# Mutations in a nanobody against a DUF4878 domain-containing protein

The target is a DUF4878 domain-containing protein: MKTLKSVALGVCLFLACTVAKANKISDDKSASPYFAINTYVDAVSRGKVADLESVIDKTAKFSMLRGKNLISFDKTEMVNFANENANTEQACTVTSSIVSTNTDVTVARVDMQYDGFVRSNYVTLTNTGSGWKITNVYSVFK

The starting nanobody, numbered sequentially along its chain, is: QVQLQESGGGLVQAGGSLRLSCAASGNIFGIDVMGWYRQAPGKEREFVAAILFNGNANYADSVKGRFTISRDNAKNTVYLQMNSLKPEDTAVYYCASLPFVYWGQGTQVTVSS

Modelled complex:
Amino acid sequence: MKTLKSVALGVCLFLACTVAKANKISDDKSASPYFAINTYVDAVSRGKVADLESVIDKTAKFSMLRGKNLISFDKTEMVNFANENANTEQACTVTSSIVSTNTDVTVARVDMQYDGFVRSNYVTLTNTGSGWKITNVYSVFK
Amino acid sequence: QVQLQESGGGLVQAGGSLRLSCAASGNIFGIDVMGWYRQAPGKEREFVAAILFNGNANYADSVKGRFTISRDNAKNTVYLQMNSLKPEDTAVYYCASLPFVYWGQGTQVTVSS
């Protein structure tokens, strides 16, 4: 009985399964929206930009309401702006929450509280063939 | 990609006034919020005032009622009118812009008693 359990998971077989599961865990970063959300937060609040490009879909739009005009920029522009702010920590407190989620789409709200104003980011993530990616961000200042 | 140029600092007696200016140049995606921070010797940089693109302004409690922030969106320029200045207002004043953080070089304000 004990030997069969040990043989069924055998040290070598168990270690091989552990290595395979570890590889799957590493590949599963894109299996949930939380990695992309946290990567976005790290980029915009702390200038930790290394993984940002990998979590943005090529078709993504980043929009702000500027007065009464909607101003938008694409992935290339977003990555360029983020790189210009690499390693820059902003003086804000960040909170994140899930607004809505299902197997295909997640909407997260990321609030950046500064002295005297708030930046609220509504981040849309889509479960693409390459995993969860940012497909839209709408930012509001108040 | 946004460059900020401050001007208008100087030496002033307590109770006096100064007007700081900050002109932004470059990409329009970095100017939705413009504002002023200040740093006195041996102290941390602190918030002074910010103005949103729509003109809504917010102030630190220590300057409310004495300082007025405004912006000219056609010139991409923000102003800080500083009235009733006190010696504790002595600092380097920095212009800043968001959502992508850009800082100016700073302008010295010295308020003597």
């Amino acid at each position: 009985m004990k030997t069969l359990k040990s043989v069924a998971l055998g040290v070598c077989l168990f270690l091989a399964c552990t290595v395979a599961k570890a590889n799957k865990i590493s590949d599963d970063k894109s299996a949930s929206p939380y990695f992309a959300i946290n990567t976005y937060v790290d980029a915009v609040s702390r200038g930790k930009v290394a993984d940002l490009e990998s979590v943005i879909d090529k078709t993504a739009k980043f929009s702000m309401l500027r007065g009464k005009n909607l101003i938008s920029f694409d992935k290339t522009e977003m990555v360029n702006f983020a790189n210009e702010n690499a390693n820059t920590e902003q003086a804000c407190t960040v909170t994140s929450s899930i607004v809505s989620t299902n197997t295909d789409v997640t909407v997260a709200r990321v609030d950046m509280q500064y002295d005297g104003f708030v930046r609220s980011n509504y981040v849309t993530l889509t479960n693409t063939g390459s995993g969860w990616k940012i497909t839209n961000v709408y930012s509001v200042f108040k | 990609q946004v460059q900020l140029q401050e001007s208008g600092g100087g030496l002033v007696q307590a109770g006096g006034s100064l007007r700081l200016s900050c002109a932004a140049s470059g990409n329009i995606f970095g100017i939705d919020v413009m504002g002023w921070y200040r740093q006195a010797p041996g102290k941390e940089r602190e918030f002074v005032a910010a103005i949103l693109f729509n003109g809504n302004a917010n102030y630190a409690d220590s300057v409310k009622g004495r300082f007025t922030i405004s912006r000219d969106n056609a010139k991409n320029t923000v102003y800080l009118q500083m009235n009733s200045l006190k010696p504790e207002d002595t600092a380097v004043y920095y212009c800043a812009s968001l959502p992508f953080v850009y800082w100016g070089q700073g302008t010295q304000v010295t308020v003597s008693s």

All structures and binding changes here are computed predictions, not laboratory measurements.

## Phe53 to Ile

The Phe53 to Ile variant shows a loss of predicted affinity relative to the starting design. In the binder's CDR2, Phe53 rests against target Arg66 and Gly67, where a strand gives way to a loop. Isoleucine reaches only Arg66, suggesting that a branched chain covers this surface less well than a flat ring.

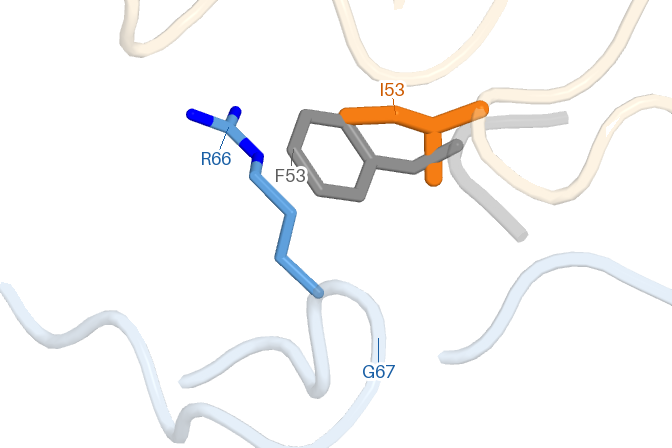
Phe53 to Ile, with the old side chain in gray, the new one in orange, and target Arg66 and Gly67 in blue. Dashes in these pictures mark polar contacts in a single prediction; only those that persist from model to model count as bonds in the text.

## Phe53 to Asp

The Phe53 to Asp variant is predicted to be a worse binder than the starting design. Aspartate forms a salt bridge with target Arg66 but gives up Gly67. The charge pair apparently does not make up for the lost ring.

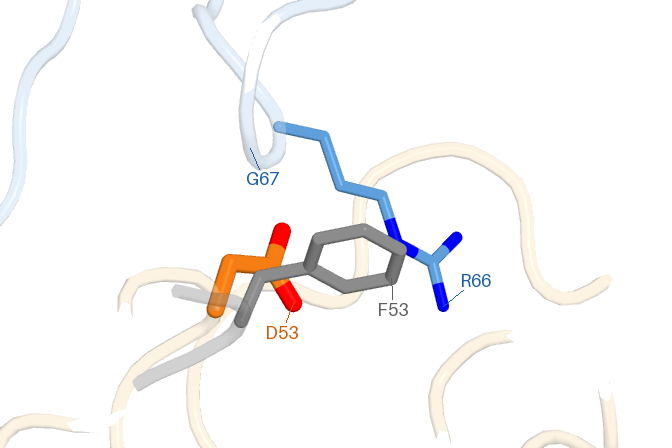
Phe53 to Asp, beside target Arg66 and Gly67.

## Asp32 to Ser

Mutating Asp32 to Ser brings a decline in modelled binding. Asp32, in CDR1, forms a salt bridge with target Arg66 and lies against target Phe141, whereas the shorter serine finds no lasting partner. The binder shifts, and its Ile28 loses a backbone hydrogen bond to Arg66, so position 32 probably helps to seat the loop.

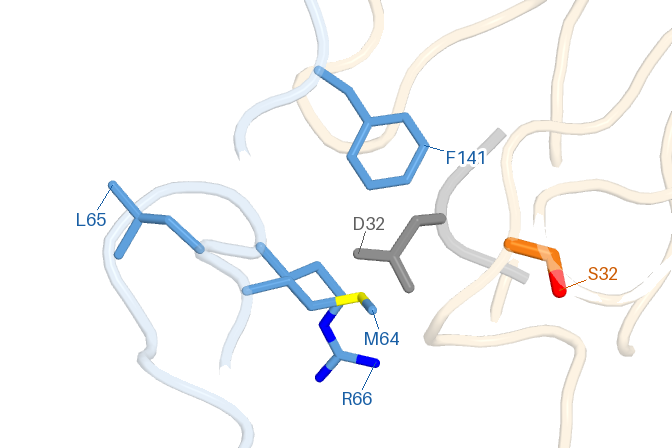
Asp32 to Ser, with target Met64, Leu65, Arg66 and Phe141.

## Phe29 to Tyr

Predicted affinity is maintained after mutation of Phe29 to Tyr. Either ring at this CDR1 position meets the hydrophobic target residues Ile71, Phe73 and Phe81. The added hydroxyl gains no interaction, and the binder keeps Phe29.

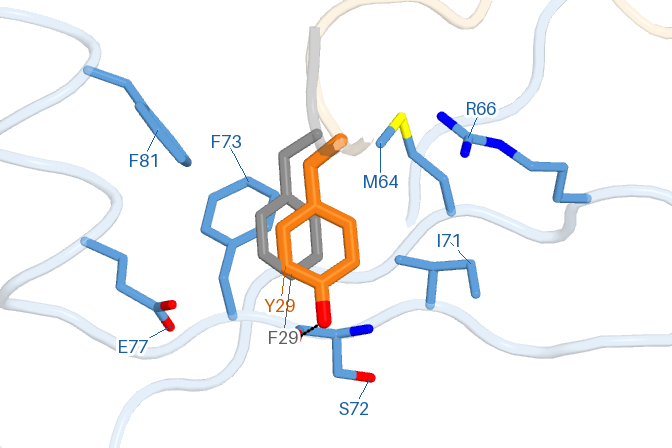
Phe29 to Tyr, among target residues including Ile71, Phe73 and Phe81.

## Asn27 to Phe

Changing Asn27 to Phe leaves computed affinity about the same. Asn27, in CDR1, touches Phe81 on a target helix, but the new ring makes no stable contact there. The binder shifts, trading some contacts for others, and the mutation is not kept.

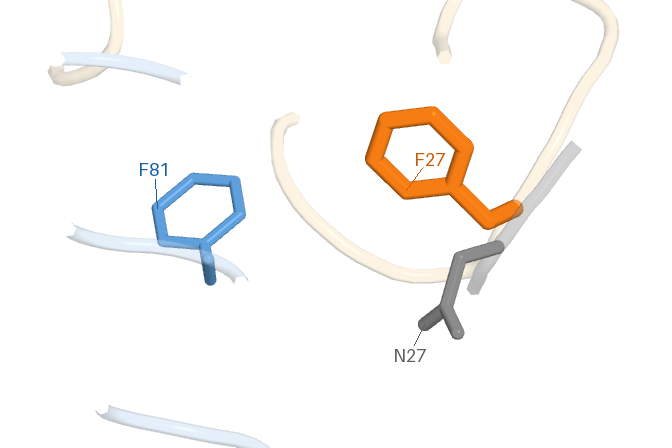
Asn27 to Phe, with target Phe81.

## Val33 to Lys

Val33 to Lys in CDR1 strongly disfavors predicted binding. Valine sits against the rings of target Phe117 and Phe141, a setting likely to be hostile to a long, charged side chain. The variant cannot be placed reliably on the target, so this inference rests on the old contacts alone.

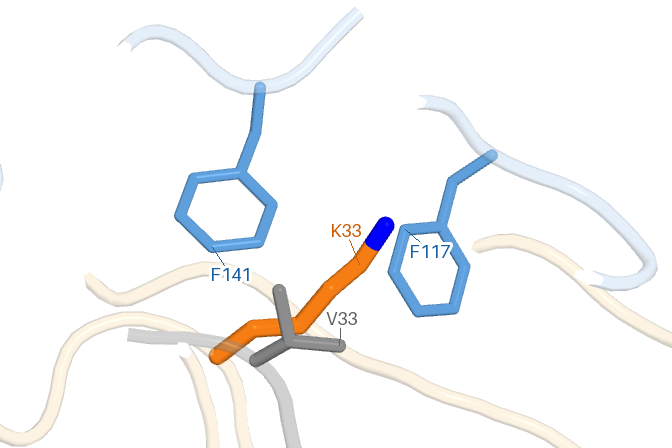
Val33 to Lys, with target Phe117 and Phe141.

## Ile28 to Gln

The Ile28 to Gln variant is on a par with the starting design in predicted affinity. This CDR1 residue hydrogen-bonds to target Arg66 through its backbone, which glutamine also does. That may explain the tolerance of a polar replacement, though Ile28 stays.

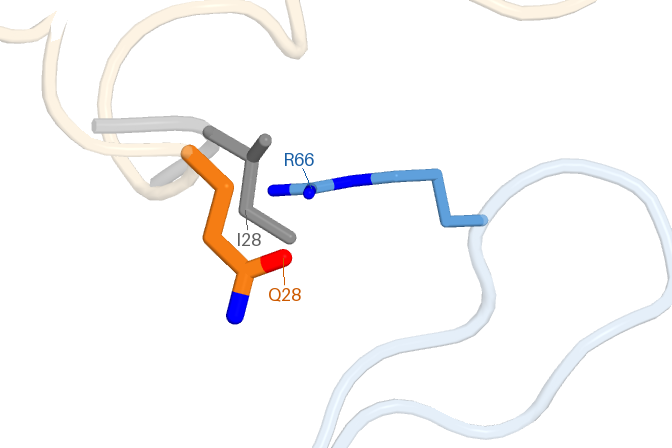
Ile28 to Gln near target Arg66, with the old binder laid onto the new pose.

## Leu98 to Ile

The Leu98 to Ile variant is expected to bind about as well as the starting design. Both isomers, at this CDR3 position, lie against target Tyr114 and Phe117. Moving the branch point seems to offer these rings nothing new, and the mutation is set aside.

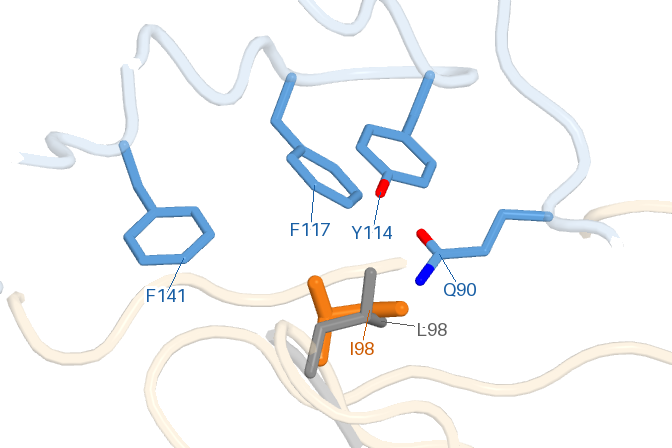
Leu98 to Ile, with target Gln90, Tyr114, Phe117 and Phe141.

## Phe53 to Tyr

Mutating Phe53 to Tyr produces no real shift in modelled binding. Tyrosine covers both Arg66 and Gly67 of the target, as phenylalanine does, supporting the idea that the flat ring is what matters. The starting design remains the best design so far.

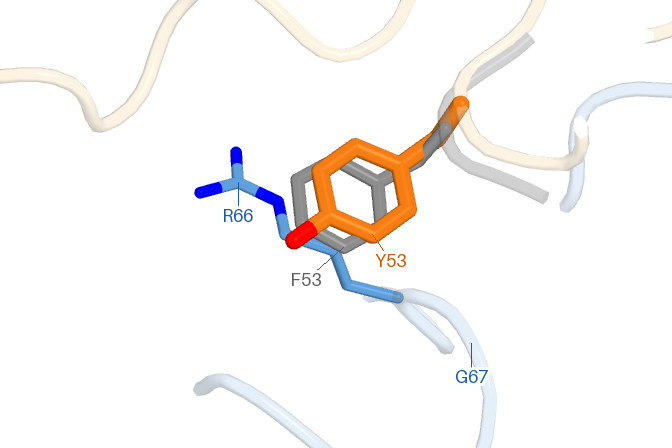
Phe53 to Tyr, beside target Arg66 and Gly67.

## Ile31 to Tyr

Computed affinity holds steady after mutation of Ile31 to Tyr. Both side chains only graze target Arg66 from CDR1, so the larger ring seems to add little. Some packing elsewhere lapses without evident cost, and Ile31 is retained.

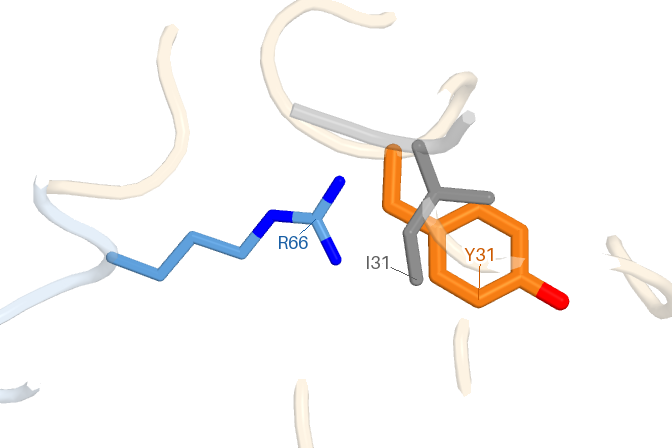
Ile31 to Tyr, with target Arg66.

## Phe100 to Glu

Changing Phe100 to Glu lowers predicted affinity. Phe100, in CDR3, fits against a hydrophobic cluster of target Phe73, Met78 and Phe81. Glutamate holds on to Phe81 alone and brings its negative charge near target Glu84. Lost packing and repulsion probably both contribute.

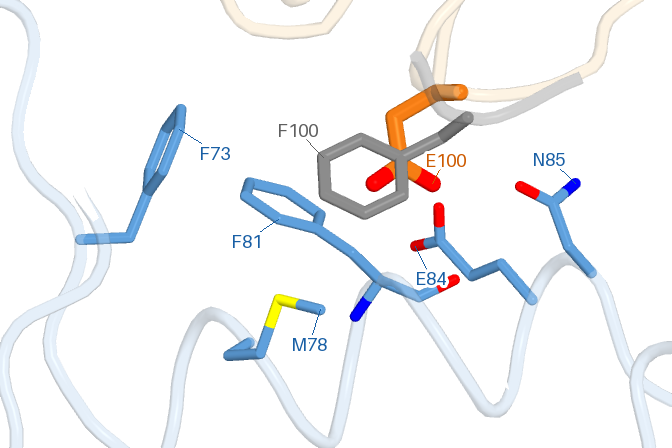
Phe100 to Glu, with target Phe73, Met78, Phe81, Glu84 and Asn85.

## Asp32 to Asn

Asp32 to Asn in CDR1 strongly favors predicted binding, and the variant becomes the best design so far. The salt bridge to target Arg66 disappears, but asparagine keeps the contact with target Phe141, adds one with Met64 and hydrogen-bonds to the backbone of Leu65. Binder Ile31 also gains a backbone hydrogen bond to Arg66.

A neutral amide costs less to bury than a carboxylate, and it can donate a hydrogen bond. Those properties plausibly suit this partly hydrophobic stretch of strand better than a charge does.

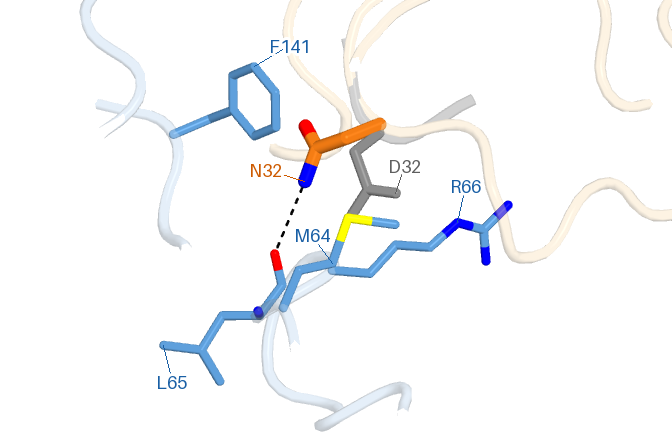
Asp32 to Asn, with target Met64, Leu65, Arg66 and Phe141.

## Phe53 to Tyr alongside Asn32

With Asn32 in place, the Phe53 to Tyr variant roughly matches the best design so far in predicted affinity. The ring again spans target Arg66 and Gly67, with no apparent benefit from the hydroxyl. Phe53 stays.

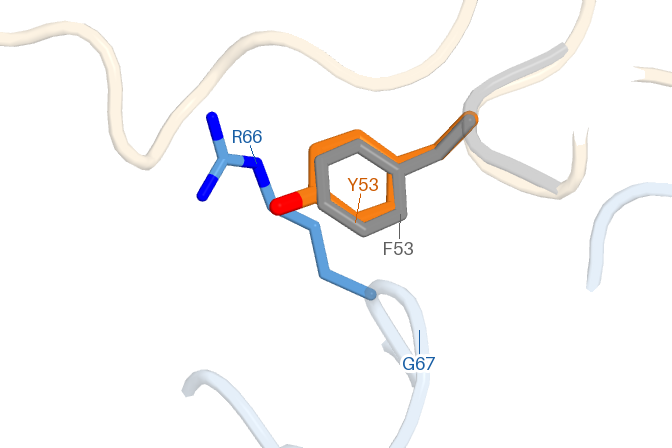
Phe53 to Tyr in the Asn32 binder, beside target Arg66 and Gly67.

## Asn32 to Arg

The Asn32 to Arg variant is predicted to be a far worse binder than the best design so far. Arginine preserves the contacts with target Met64, Leu65 and Phe141, but sets a positive charge against target Arg66. Binder Ile28 and Ile31 both lose their backbone hydrogen bonds to that residue, suggesting that repulsion or bulk disturbs the loop.

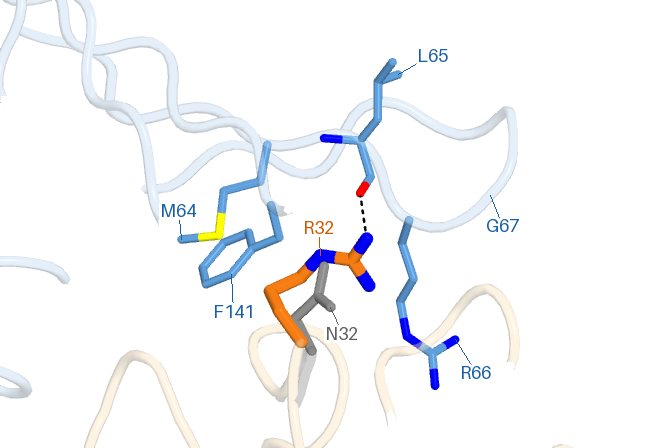
Asn32 to Arg, with target Met64, Leu65, Arg66, Gly67 and Phe141.

## Tyr102 to Lys

Mutating Tyr102 to Lys brings no appreciable change in modelled binding. Tyr102, in CDR3, hydrogen-bonds to Glu84 on a target helix. Lysine forms no persistent contact despite its complementary charge, so the original bond appears dispensable. The mutation is not carried forward.

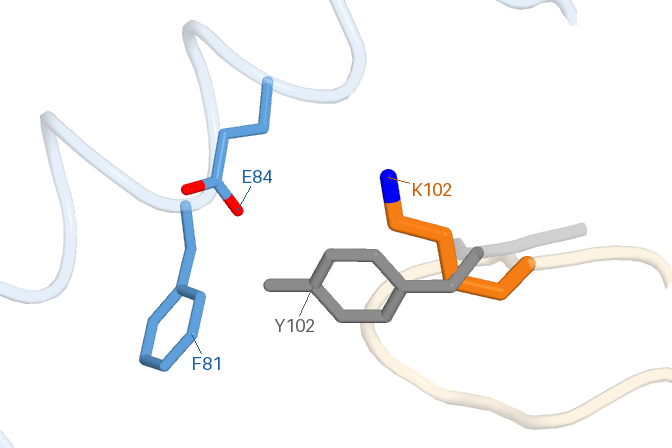
Tyr102 to Lys, with target Phe81 and Glu84.

## Leu98 to Tyr

Predicted affinity increases after mutation of Leu98 to Tyr, which joins Asn32 in the best design so far. In the Asn32 binder, leucine touches target Tyr114, Phe117 and Phe141; tyrosine keeps Tyr114 and Phe117. Binder Phe47 and Ala50 now meet target Gly116, while binder Leu52 loses Phe117 and Phe141.

A ring may suit these aromatic neighbors better than leucine or isoleucine does, but the mixed gains and losses in contact do not settle the cause.

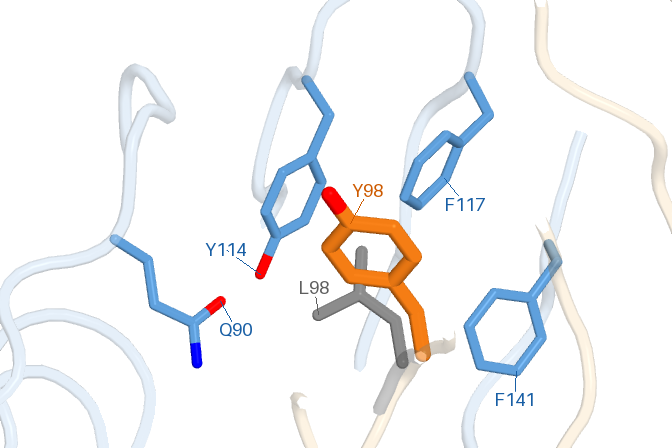
Leu98 to Tyr, with target Gln90, Tyr114, Phe117 and Phe141.

## Phe53 to Leu

Changing Phe53 to Leu decreases computed affinity relative to the best design so far. Like isoleucine and aspartate, leucine touches target Arg66 but misses Gly67. Hydrophobicity alone seems insufficient here, and the ring is retained.

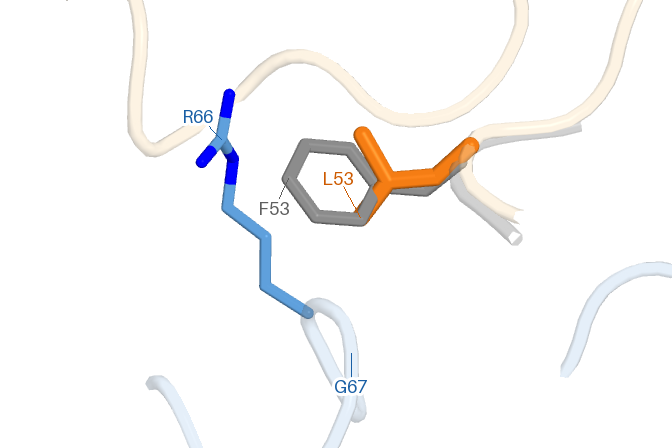
Phe53 to Leu, beside target Arg66 and Gly67.

## Val101 to Thr

Val101 to Thr in CDR3 has a neutral influence on predicted binding. The residue's backbone hydrogen bond to target Asn85 persists, while packing against target Gln90 gives way to a hydrogen bond. The new bond may only repay the cost of taking the hydroxyl out of water, and Val101 stays.

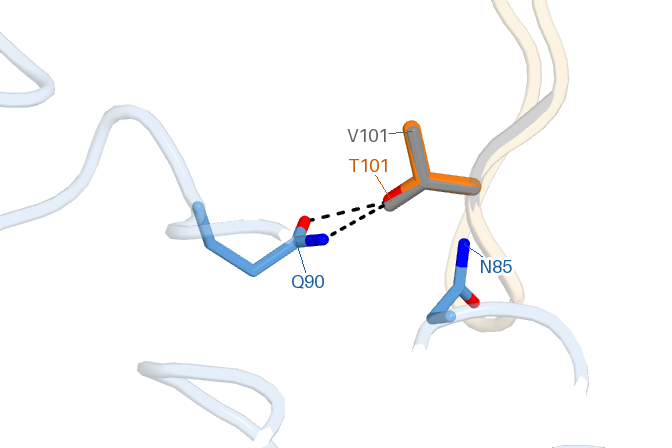
Val101 to Thr, with target Asn85 and Gln90.

## The final design

The best design overall carries Asp32 to Asn and Leu98 to Tyr. It is predicted to bind far better than the starting nanobody, through a confidently modelled interface.

Its sequence is: QVQLQESGGGLVQAGGSLRLSCAASGNIFGINVMGWYRQAPGKEREFVAAILFNGNANYADSVKGRFTISRDNAKNTVYLQMNSLKPEDTAVYYCASYPFVYWGQGTQVTVSS

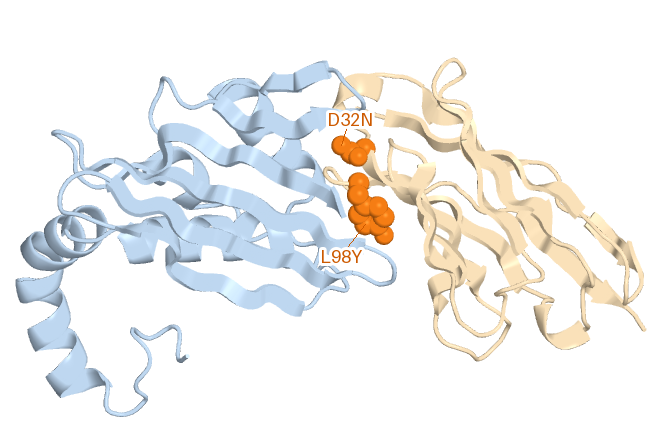
The whole final complex, with the target in pale blue, the binder in pale orange, and the side chains from Asp32 to Asn and Leu98 to Tyr as orange spheres.

## What this target wants from a binder

The predictions favor a compact, neutral amide at binder position 32, able to lie against target Met64 and Phe141 while bonding to the backbone of Leu65. They also favor aromatic rings: Phe or Tyr at binder position 53 over target Arg66 and Gly67, Tyr at 98 beside target Tyr114 and Phe117, and Phe at 100 against target Phe73, Met78 and Phe81. Binder position 33 appears suited to a small hydrophobic residue, although here and at 100 only a charged alternative is tested.

Binder positions 27, 28, 29, 31, 101 and 102 each tolerate the replacement tried, without predicted gain.

The predictions disfavor charge against the hydrophobic patches, like charges near target Arg66 or Glu84, serine at binder position 32, and loss of the ring at 53. Even an opposite charge is no sure advantage beside target Arg66: at binder positions 32 and 53, a well-fitting neutral side chain gives better predicted binding than an aspartate that forms a salt bridge.